Q: The target is a TIR domain-containing protein: MAKATEPKPRMFIGSSVEGLSVAYSIQESLEHDVEATVWNQGVFELSRYTLEALIDALADSDFALFVLQPDDVVQLRDAEKQAVRDNVIFELGLFIGRIGKERCFLVMPRGVDNFHLPTDLLGITPGQYEPEREDGNLLAALGPACQRVRRSVKALGRLQIPTTENAAALTTVQEAGDLTEDPDDCLSLIQSWMGSRSSQENGRAIRYSDVDRELKLVPGSAERYIEEAAKRWRYEVERRGKDTILFSKTSGLKRTIKVV

The starting binder is a nanobody, numbered sequentially along its chain: QWQLVESGGGLVQAGGSLRLSCTASGFTSRILAMGWYRQTAGNEREWVAWILSGGLSSYADSVKGRFTISRDNAKNTVYLQMNSLKPEDTAVYYCAALTVSRNRRLLTLYWGQGTPVTVSS

The two are predicted to dock like this:
């Protein structure tokens, strides 16, 4: 039987349209080190993405790398009268908050006049590349920057999650630590889950054990909290079954909150 | 127990302004970002604006230049200043908060109850 191999860390690579050739070259250079995903679906048009796509990217990434172009940095400088391309820097800030600045990288061209990062980015050492090599060899230009990234990826690995072997070795205490037990967290997870679903989906029978499994809650949590969570969205209990619950919402005639 | 409490919605004529607020309290997880979504009947929620805990903001194209999100860290409150309102801005506006747990394993999106905004022509 083939040995299980450890999965490569996952890397989000954010870039403007102008930086895509750089982003793809970085993806190619790191193909043996990470599973990199280049976000080129108008990453600078985040208004077209649902929040859930951004949350998925945050949840699915162990590292993040951003390709900055001179226009991005001119906007940063103009925060003393300078503006930032909101989407790129916003995404960087979210990833820093989610995975830590030590797992976030910047790559930027060398030699641009007045190329200056704002103070709030000083915790990240940018990798630089020569954008105008005579030979046009972008992979070679990015070699030093990618090597710094590679060293950090090797040192840090995937974002910390207990391994199966560690979980088995620390059975009783660590098993509880993998499931959500805190009442406020359980309630908020169930509320968020319910809020992200349509009223039609929430109107179908809900099995408590399915909710516990999907949201990784300590067993019994959905039975304990789902009725309180449902009040936030103005659902009423229609029927309680053995391991299920059915909600209804006053529709069209007896609503307590009007939707315009 | 956590709360997101919206206020400031109402009826306003086209071209007018409203200021929404959302106060967050009782959160045990770290708030990464707060923002606003809006929803019209029969449609999915549409993103409007986000602001990070450090103050950086981002906007949907449909509201850029007309809406401004800001935060008051002392009051743990975010605001949405909505100027030059149009009938198509009519919606229920929901405050949202994105948090991360202490062990970084859990991202959670919290929602307020919503505050209705009606822009009459």
């Amino acid at each position: 039987m083939a040995k299980a191999t450890e999965p490569k860390p996952r890397m989000f690579i954010g870039s403007s349209v102008e930086g895509l050739s750089v982003a793809y070259s970085i993806q190619e250079s790191l193909e043996h080190d990470v599973e990199a995903t280049v976000w080129n679906q108008g990453v600078f048009e985040l208004s077209r993405y649902t929040l859930e796509a951004l949350i998925d990217a945050l949840a699915d990434s162990d590292f993040a790398l951003f390709v900055l172009q001179p226009d991005d940095v001119v906007q940063l400088r103009d925060a003393e009268k300078q503006a930032v391309r909101d989407n790129v820097i916003f995404e960087l800030g979210l990833f820093i908050g989610r995975i830590g600045k030590e797992r976030c990288f910047l790559v930027m061209p060398r030699g641009v006049d007045n190329f200056h990062l704002p103070t709030d980015l000083l915790g990240i050492t940018p990798g630089q590349y020569e954008p105008e090599r005579e030979d046009g060899n972008l992979l070679a230009a990015l070699g030093p920057a990618c090597q710094r990234v590679r060293r950090s990826v090797k040192a840090l690995g995937r974002l910390q999650i207990p391994t199966t072997e560690n979980a088995a070795a620390l059975t009783t205490v660590q098993e509880a630590g993998d499931l959500t037990e805190d009442p406020d967290d359980c309630l908020s997870l169930i509320q968020s889950w319910m809020g992200s679903r349509s009223s039609q989906e929430n109107g179908r029978a809900i099995r408590y054990s399915d909710v516990d499994r999907e949201l990784k809650l300590v067993p019994g949590s959905a039975e304990r909290y789902i009725e309180e969570a449902a009040k936030r969205w103005r659902y009423e209990v229609e029927r309680r079954g053995k391991d299920t619950i059915l909600f209804s919402k006053t529709s069209g005639l007896k609503r307590t909150i009007k939707v315009v | 127990q956590w709360q997101l409490v919206e206020s400031g919605g109402g009826l306003v004529q086209a071209g007018g302004s409203l200021r929404l607020s959302c106060t967050a309290s009782g959160f045990t997880s770290r708030i990464l970002a707060m923002g606003w979504y809006r929803q019209t009947a029969g449609n999915e929620r549409e993103w409007v604006a986000w602001i990070l805990s450090g103050g950086l903001s981002s906007y949907a194209d449909s509201v850029k230049g007309r809406f401004t999100i800001s935060r008051d860290n002392a009051k743990n409150t975010v605001y949405l200043q909505m100027n030059s309102l149009k009938p198509e801005d009519t919606a229920v506006y929901y405050c949202a908060a994105l948090t991360v747990s202490r062990n970084r394993r859990l991202l959670t999106l919290y929602w307020g109850q919503g505050t209705p905004v009606t822009v009459s022509s």

A: Every structure and outcome discussed here comes from computation rather than measurement.

Q: Assume S53D is introduced in CDR2. Is binding predicted to drop?

A: No, it is predicted to stay about level, so the starting design remains the current lead. Neither serine nor aspartate makes a lasting target contact here. The binder shifts, bringing its R105 against target P162 while its R30 loses a hydrogen bond to the target's G97 backbone.

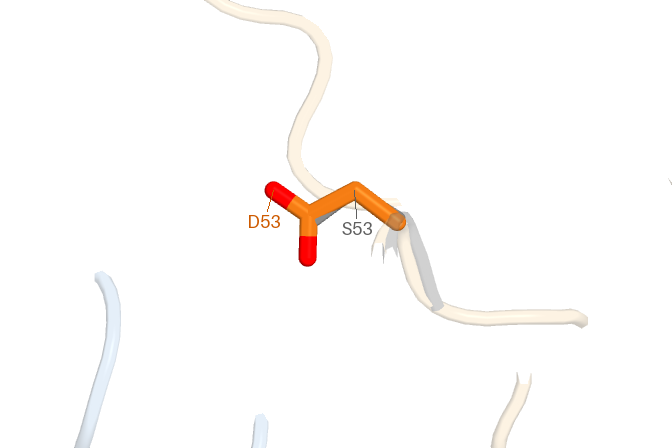
S53D is shown with no target residue near enough to draw; close-ups colour the old side chain gray, the new one orange and target residues blue. Here and below, any dashes link polar atoms that lie close in one sampled model; the discussion ignores those that don't recur across predictions.

Q: Does L32E, in CDR1, favour or disfavour binding?

A: It is predicted to disfavour binding and is dropped. Leucine rests against target G97, whereas the glutamate variant cannot be placed reliably. Burying a charge in that snug spot may be costly.

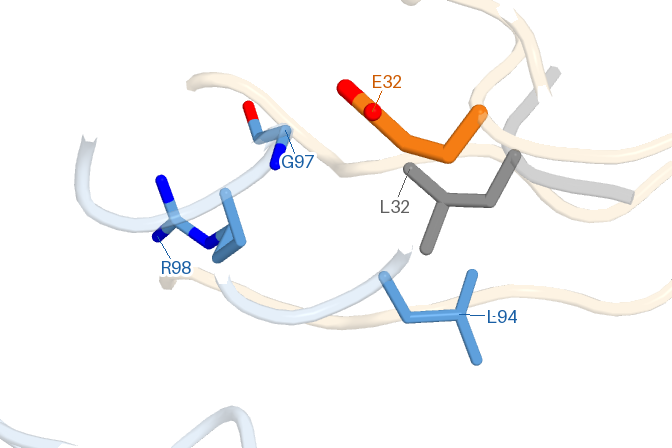
L32E is shown with target L94, G97 and R98.

Q: Can R105L, in CDR3, be regarded as beneficial?

A: Yes, the predicted gain is large, and this becomes the current lead. Arginine's salt bridge with target D178 gives way to leucine packing against target I161. As the binder resettles, its L32 meets target L94 and its L106 meets target L170. These hydrophobic contacts seem to outweigh the lost charge pair.

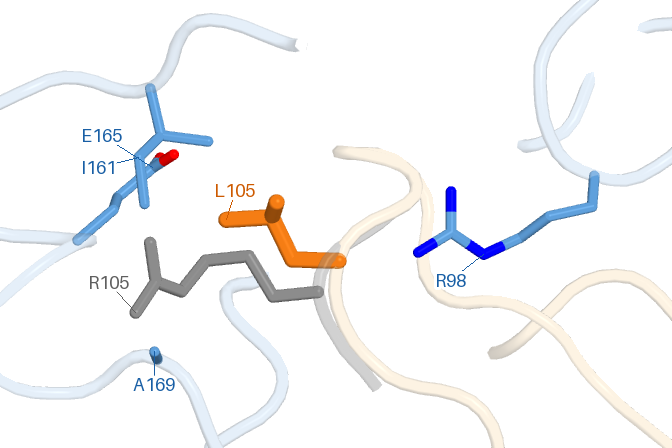
R105L is shown with target R98, I161, E165 and A169.

Q: How would you rate S57D with S58R, both in CDR2?

A: Harmful to binding, the prediction says, so neither is kept. Position 57 only grazes target F90 either way. Arginine at 58 retains serine's hydrogen bond to target N87 and its contact with F90, and also leans on N87, but binder L32 loses target L94. The shifted fit may be the cost, though neither mutation can be singled out.

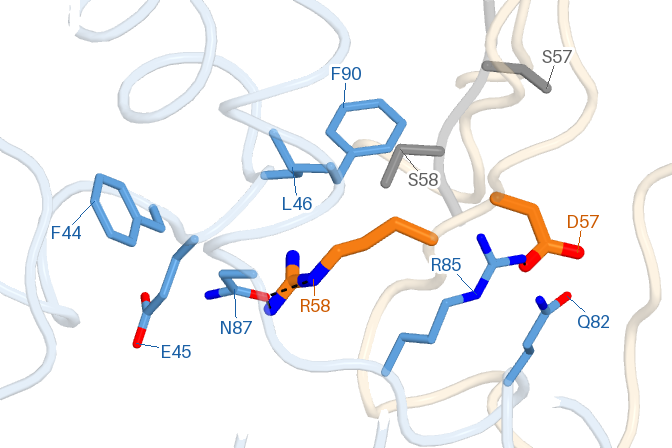
S57D and S58R are shown with target residues including L46, N87 and F90.

Q: Is S58I in CDR2, together with N103I in CDR3, likely to strengthen binding?

A: Yes, stronger binding is predicted, and both join the current lead. Binder I58 gives up the hydrogen bond to target N87 and nestles against L46, D86 and F90, a largely hydrophobic patch that plausibly suits isoleucine. Position 103 has no consistent contact before or after.

Elsewhere, binder L56 gains target F90, and binder L106 leaves target L170. Binder R104 trades its hydrogen bonds to target R98 and I99 for contact with P162, while the binder's L105 backbone takes up a bond to R98. The credit belongs to the pair of mutations.

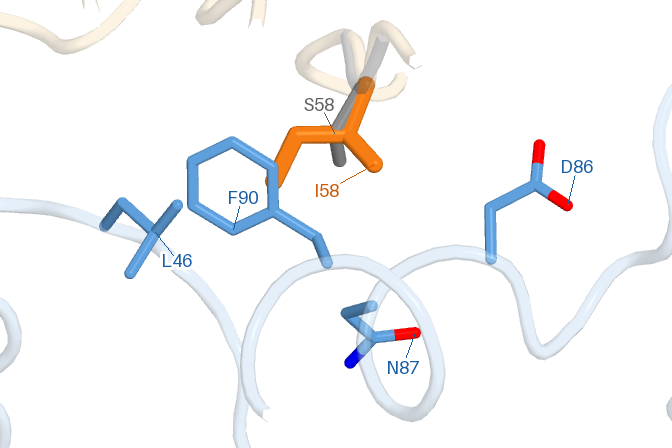
S58I is shown with target L46, D86, N87 and F90.

Q: Suppose S29A is made in CDR1. Is binding expected to fall?

A: No, it is expected to stay about level, and serine stays. The binder moves, but neither small side chain has a regular partner on the target.

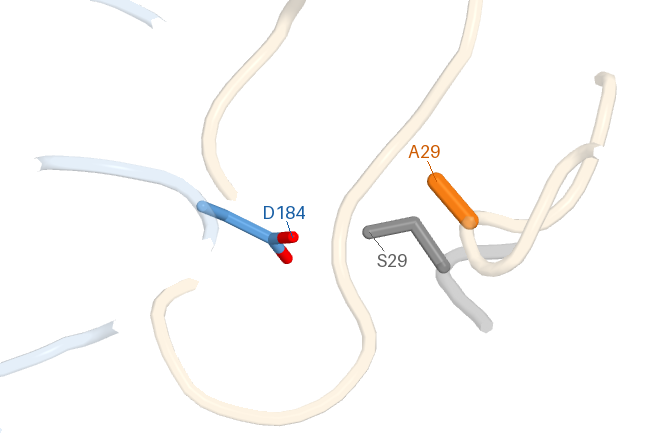
S29A is shown with target D184.

Q: Comment on whether R104L with L107W, both in CDR3, favours or disfavours binding.

A: The pair strongly disfavours predicted binding and is discarded. In the current lead, binder R104 touches target P162, and binder L107 fits among target I55, L58, A59 and R98. The variant has no dependable bound arrangement. Tryptophan may be too large for that site, although losing the arginine could also matter.

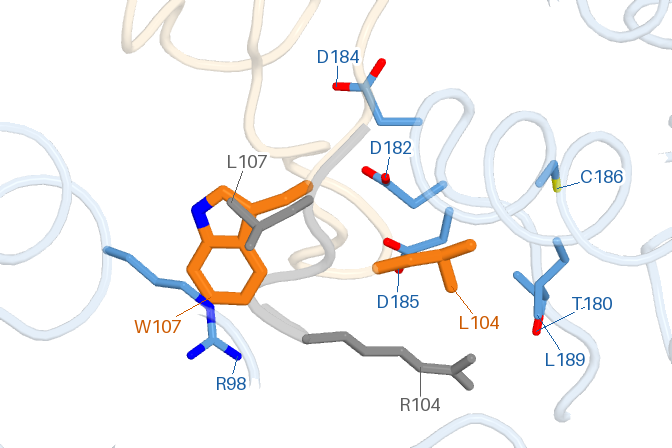
R104L and L107W are overlaid on the earlier pose, with target residues including R98, D185 and L189.

Q: Can S29F, in CDR1, be considered helpful for engaging the target?

A: No, it is predicted to be highly detrimental and is left out. Like serine, phenylalanine finds no stable contact, but the binder shifts and its R104 loses target P162. Since alanine is tolerated, bulk may disturb the loop; the contacts alone hardly explain so large a loss.

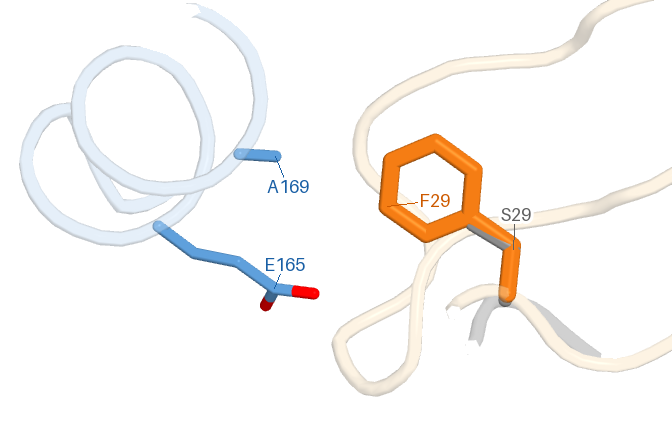
S29F is shown with target E165 and A169.

Q: Rate R30K in CDR1 combined with L105R in CDR3.

A: Most likely harmful, by prediction, so the current lead stands. Lysine fails to keep binder R30's hydrogen bond to the target's G97 backbone. Binder L105 lies against target R98 and L159 and bonds to R98 through its backbone, whereas arginine merely skims the target from I96 to G100. Binder L52 and L107 also lose target L94 and A59, respectively. The result agrees with the R105L round, though both mutations may contribute.

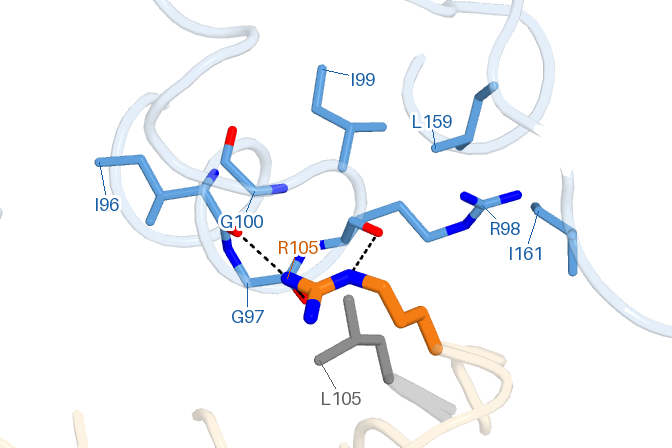
L105R is shown with target I96 through G100, L159 and I161.

Q: Is G54D in CDR2, paired with L105R, likely to strengthen binding?

A: No, much weaker binding is predicted, and both are set aside. Binder G54 lies at the edge of contact with target D120, so aspartate could bring charge repulsion, while L105R removes the leucine that meets target R98 and L159. This is inference, since the variant yields no trustworthy pose.

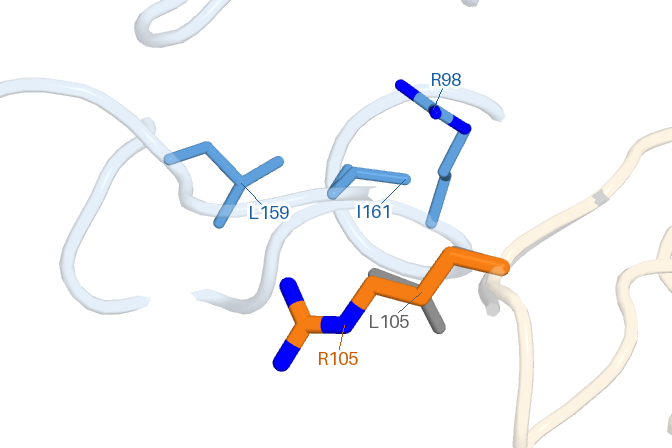
L105R is overlaid on the earlier pose, with target R98, L159 and I161.

Q: Assume R30K is introduced with I58S in CDR2. Is binding predicted to drop?

A: Yes, it is predicted to drop sharply, so neither carries forward. The pair removes the arginine that bonds to target G97 and the isoleucine that covers target L46, D86 and F90. Weakening two anchors together may be too much, but the variant's placement is too uncertain to show new contacts.

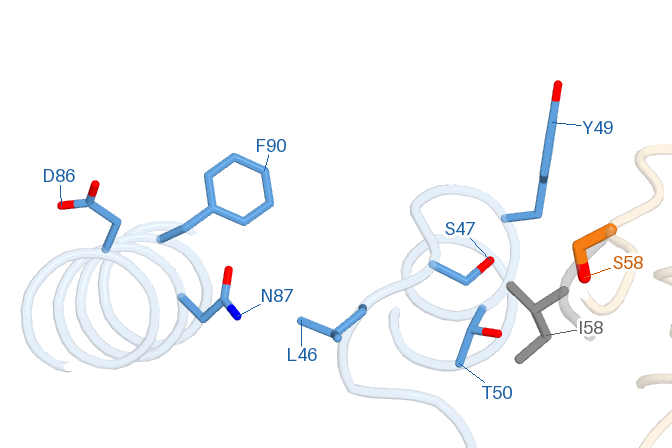
I58S is shown with target residues including L46, D86, N87 and F90.

Q: Does R30S in CDR1, with G54H in CDR2, favour or disfavour binding?

A: It disfavours modelled binding, and the current lead is unchanged. Serine loses the hydrogen bond to target G97, as lysine does, suggesting that arginine's long reach and guanidinium group matter. Histidine only swaps a glancing contact with target D120 for one with L121. Binder W111 gains target R48, while binder L107 loses target A59. The two mutations' effects cannot be separated.

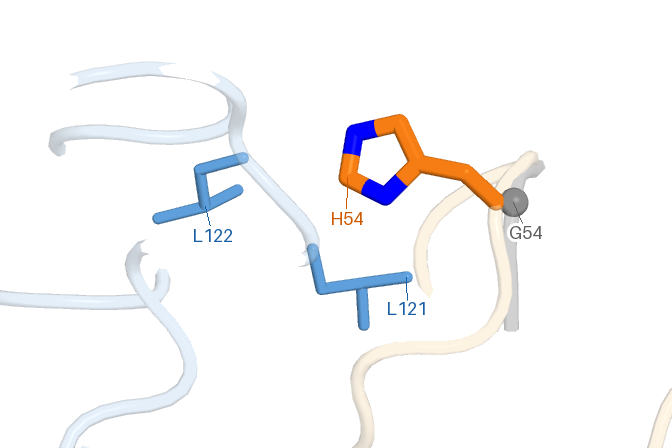
G54H is shown with target L121 and L122.

Q: Can L106V with L107P, both in CDR3, be regarded as beneficial?

A: Yes, a benefit is predicted, and both enter the current lead. Binder L106 has no steady partner by this round, and valine just brushes target D184. Proline keeps leucine's contacts with target I55, L58 and A59 but not R98, and binder L56 gains target P118 as the pose adjusts. Proline may stiffen the loop while still covering the hydrophobic helix face, though its share of the gain is unknown.

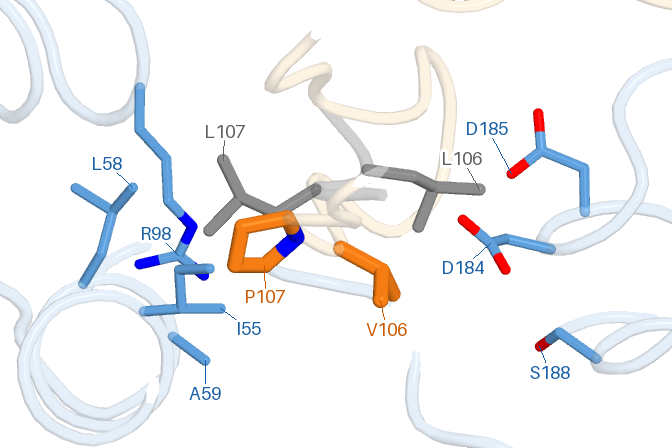
L106V and L107P are shown with target residues including I55, L58, A59 and D184.

Q: How do you rate T28H with A33L, both in CDR1?

A: Very harmful to predicted binding, so neither is adopted. Binder T28 sits against target E181 and D182, and histidine holds neither. Position 33 meets target F90 as either alanine or leucine. Binder L98 and L105 lose their packing with target L94 and R98, respectively, and binder R104 loses a hydrogen bond to the target's P162 backbone. Either larger side chain could be pushing the binder out of place.

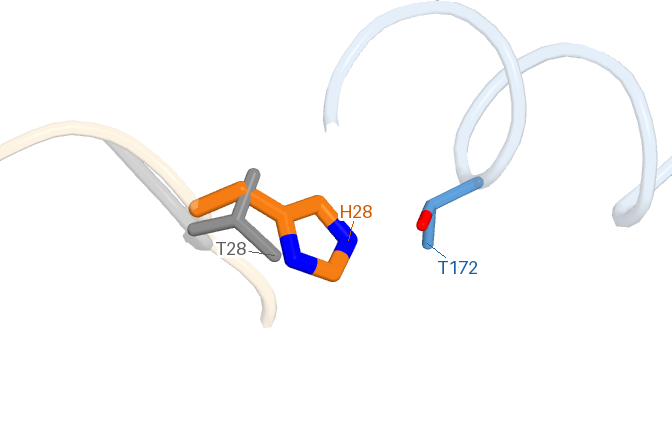
T28H is shown with target T172.

Q: Which design comes out best overall?

A: The one carrying S58I, N103I, R105L, L106V and L107P. It is predicted to bind far better than the start, with a confidently modelled interface: QWQLVESGGGLVQAGGSLRLSCTASGFTSRILAMGWYRQTAGNEREWVAWILSGGLSIYADSVKGRFTISRDNAKNTVYLQMNSLKPEDTAVYYCAALTVSRIRLVPTLYWGQGTPVTVSS

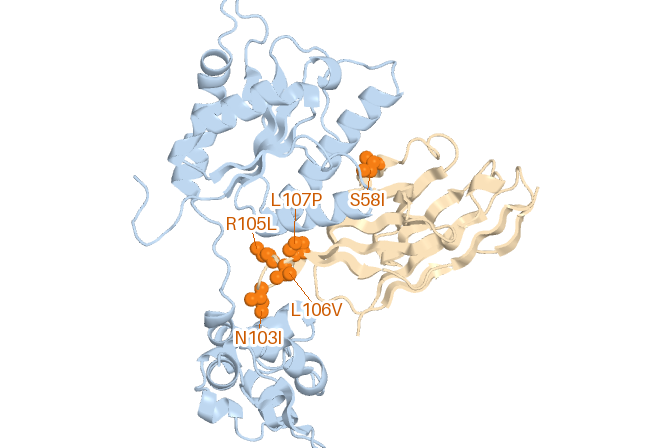
The final complex shows the target in pale blue and the binder in pale orange, with side chains that differ from the start as orange spheres.

Q: What does this target want from a binder?

A: The predictions favour a well-fitted hydrophobic surface. Binder W50, L52, L56 and I58 surround target F90, while binder L98, P107 and L109 cover the helix around target I55. Leucine at binder 105, against target R98, L159 and I161, is the only gain traced to a single mutation. Arginines at binder 30 and 104 add hydrogen bonds to the target backbone at G97 and P162.

They also favour keeping binder 29 small and avoiding glutamate at 32 or arginine at 105. Less certainly, because the evidence comes from paired mutations, they favour keeping binder T28, R30, A33 and G54, with isoleucine rather than arginine at 58 and a compact nonpolar residue rather than tryptophan at 107.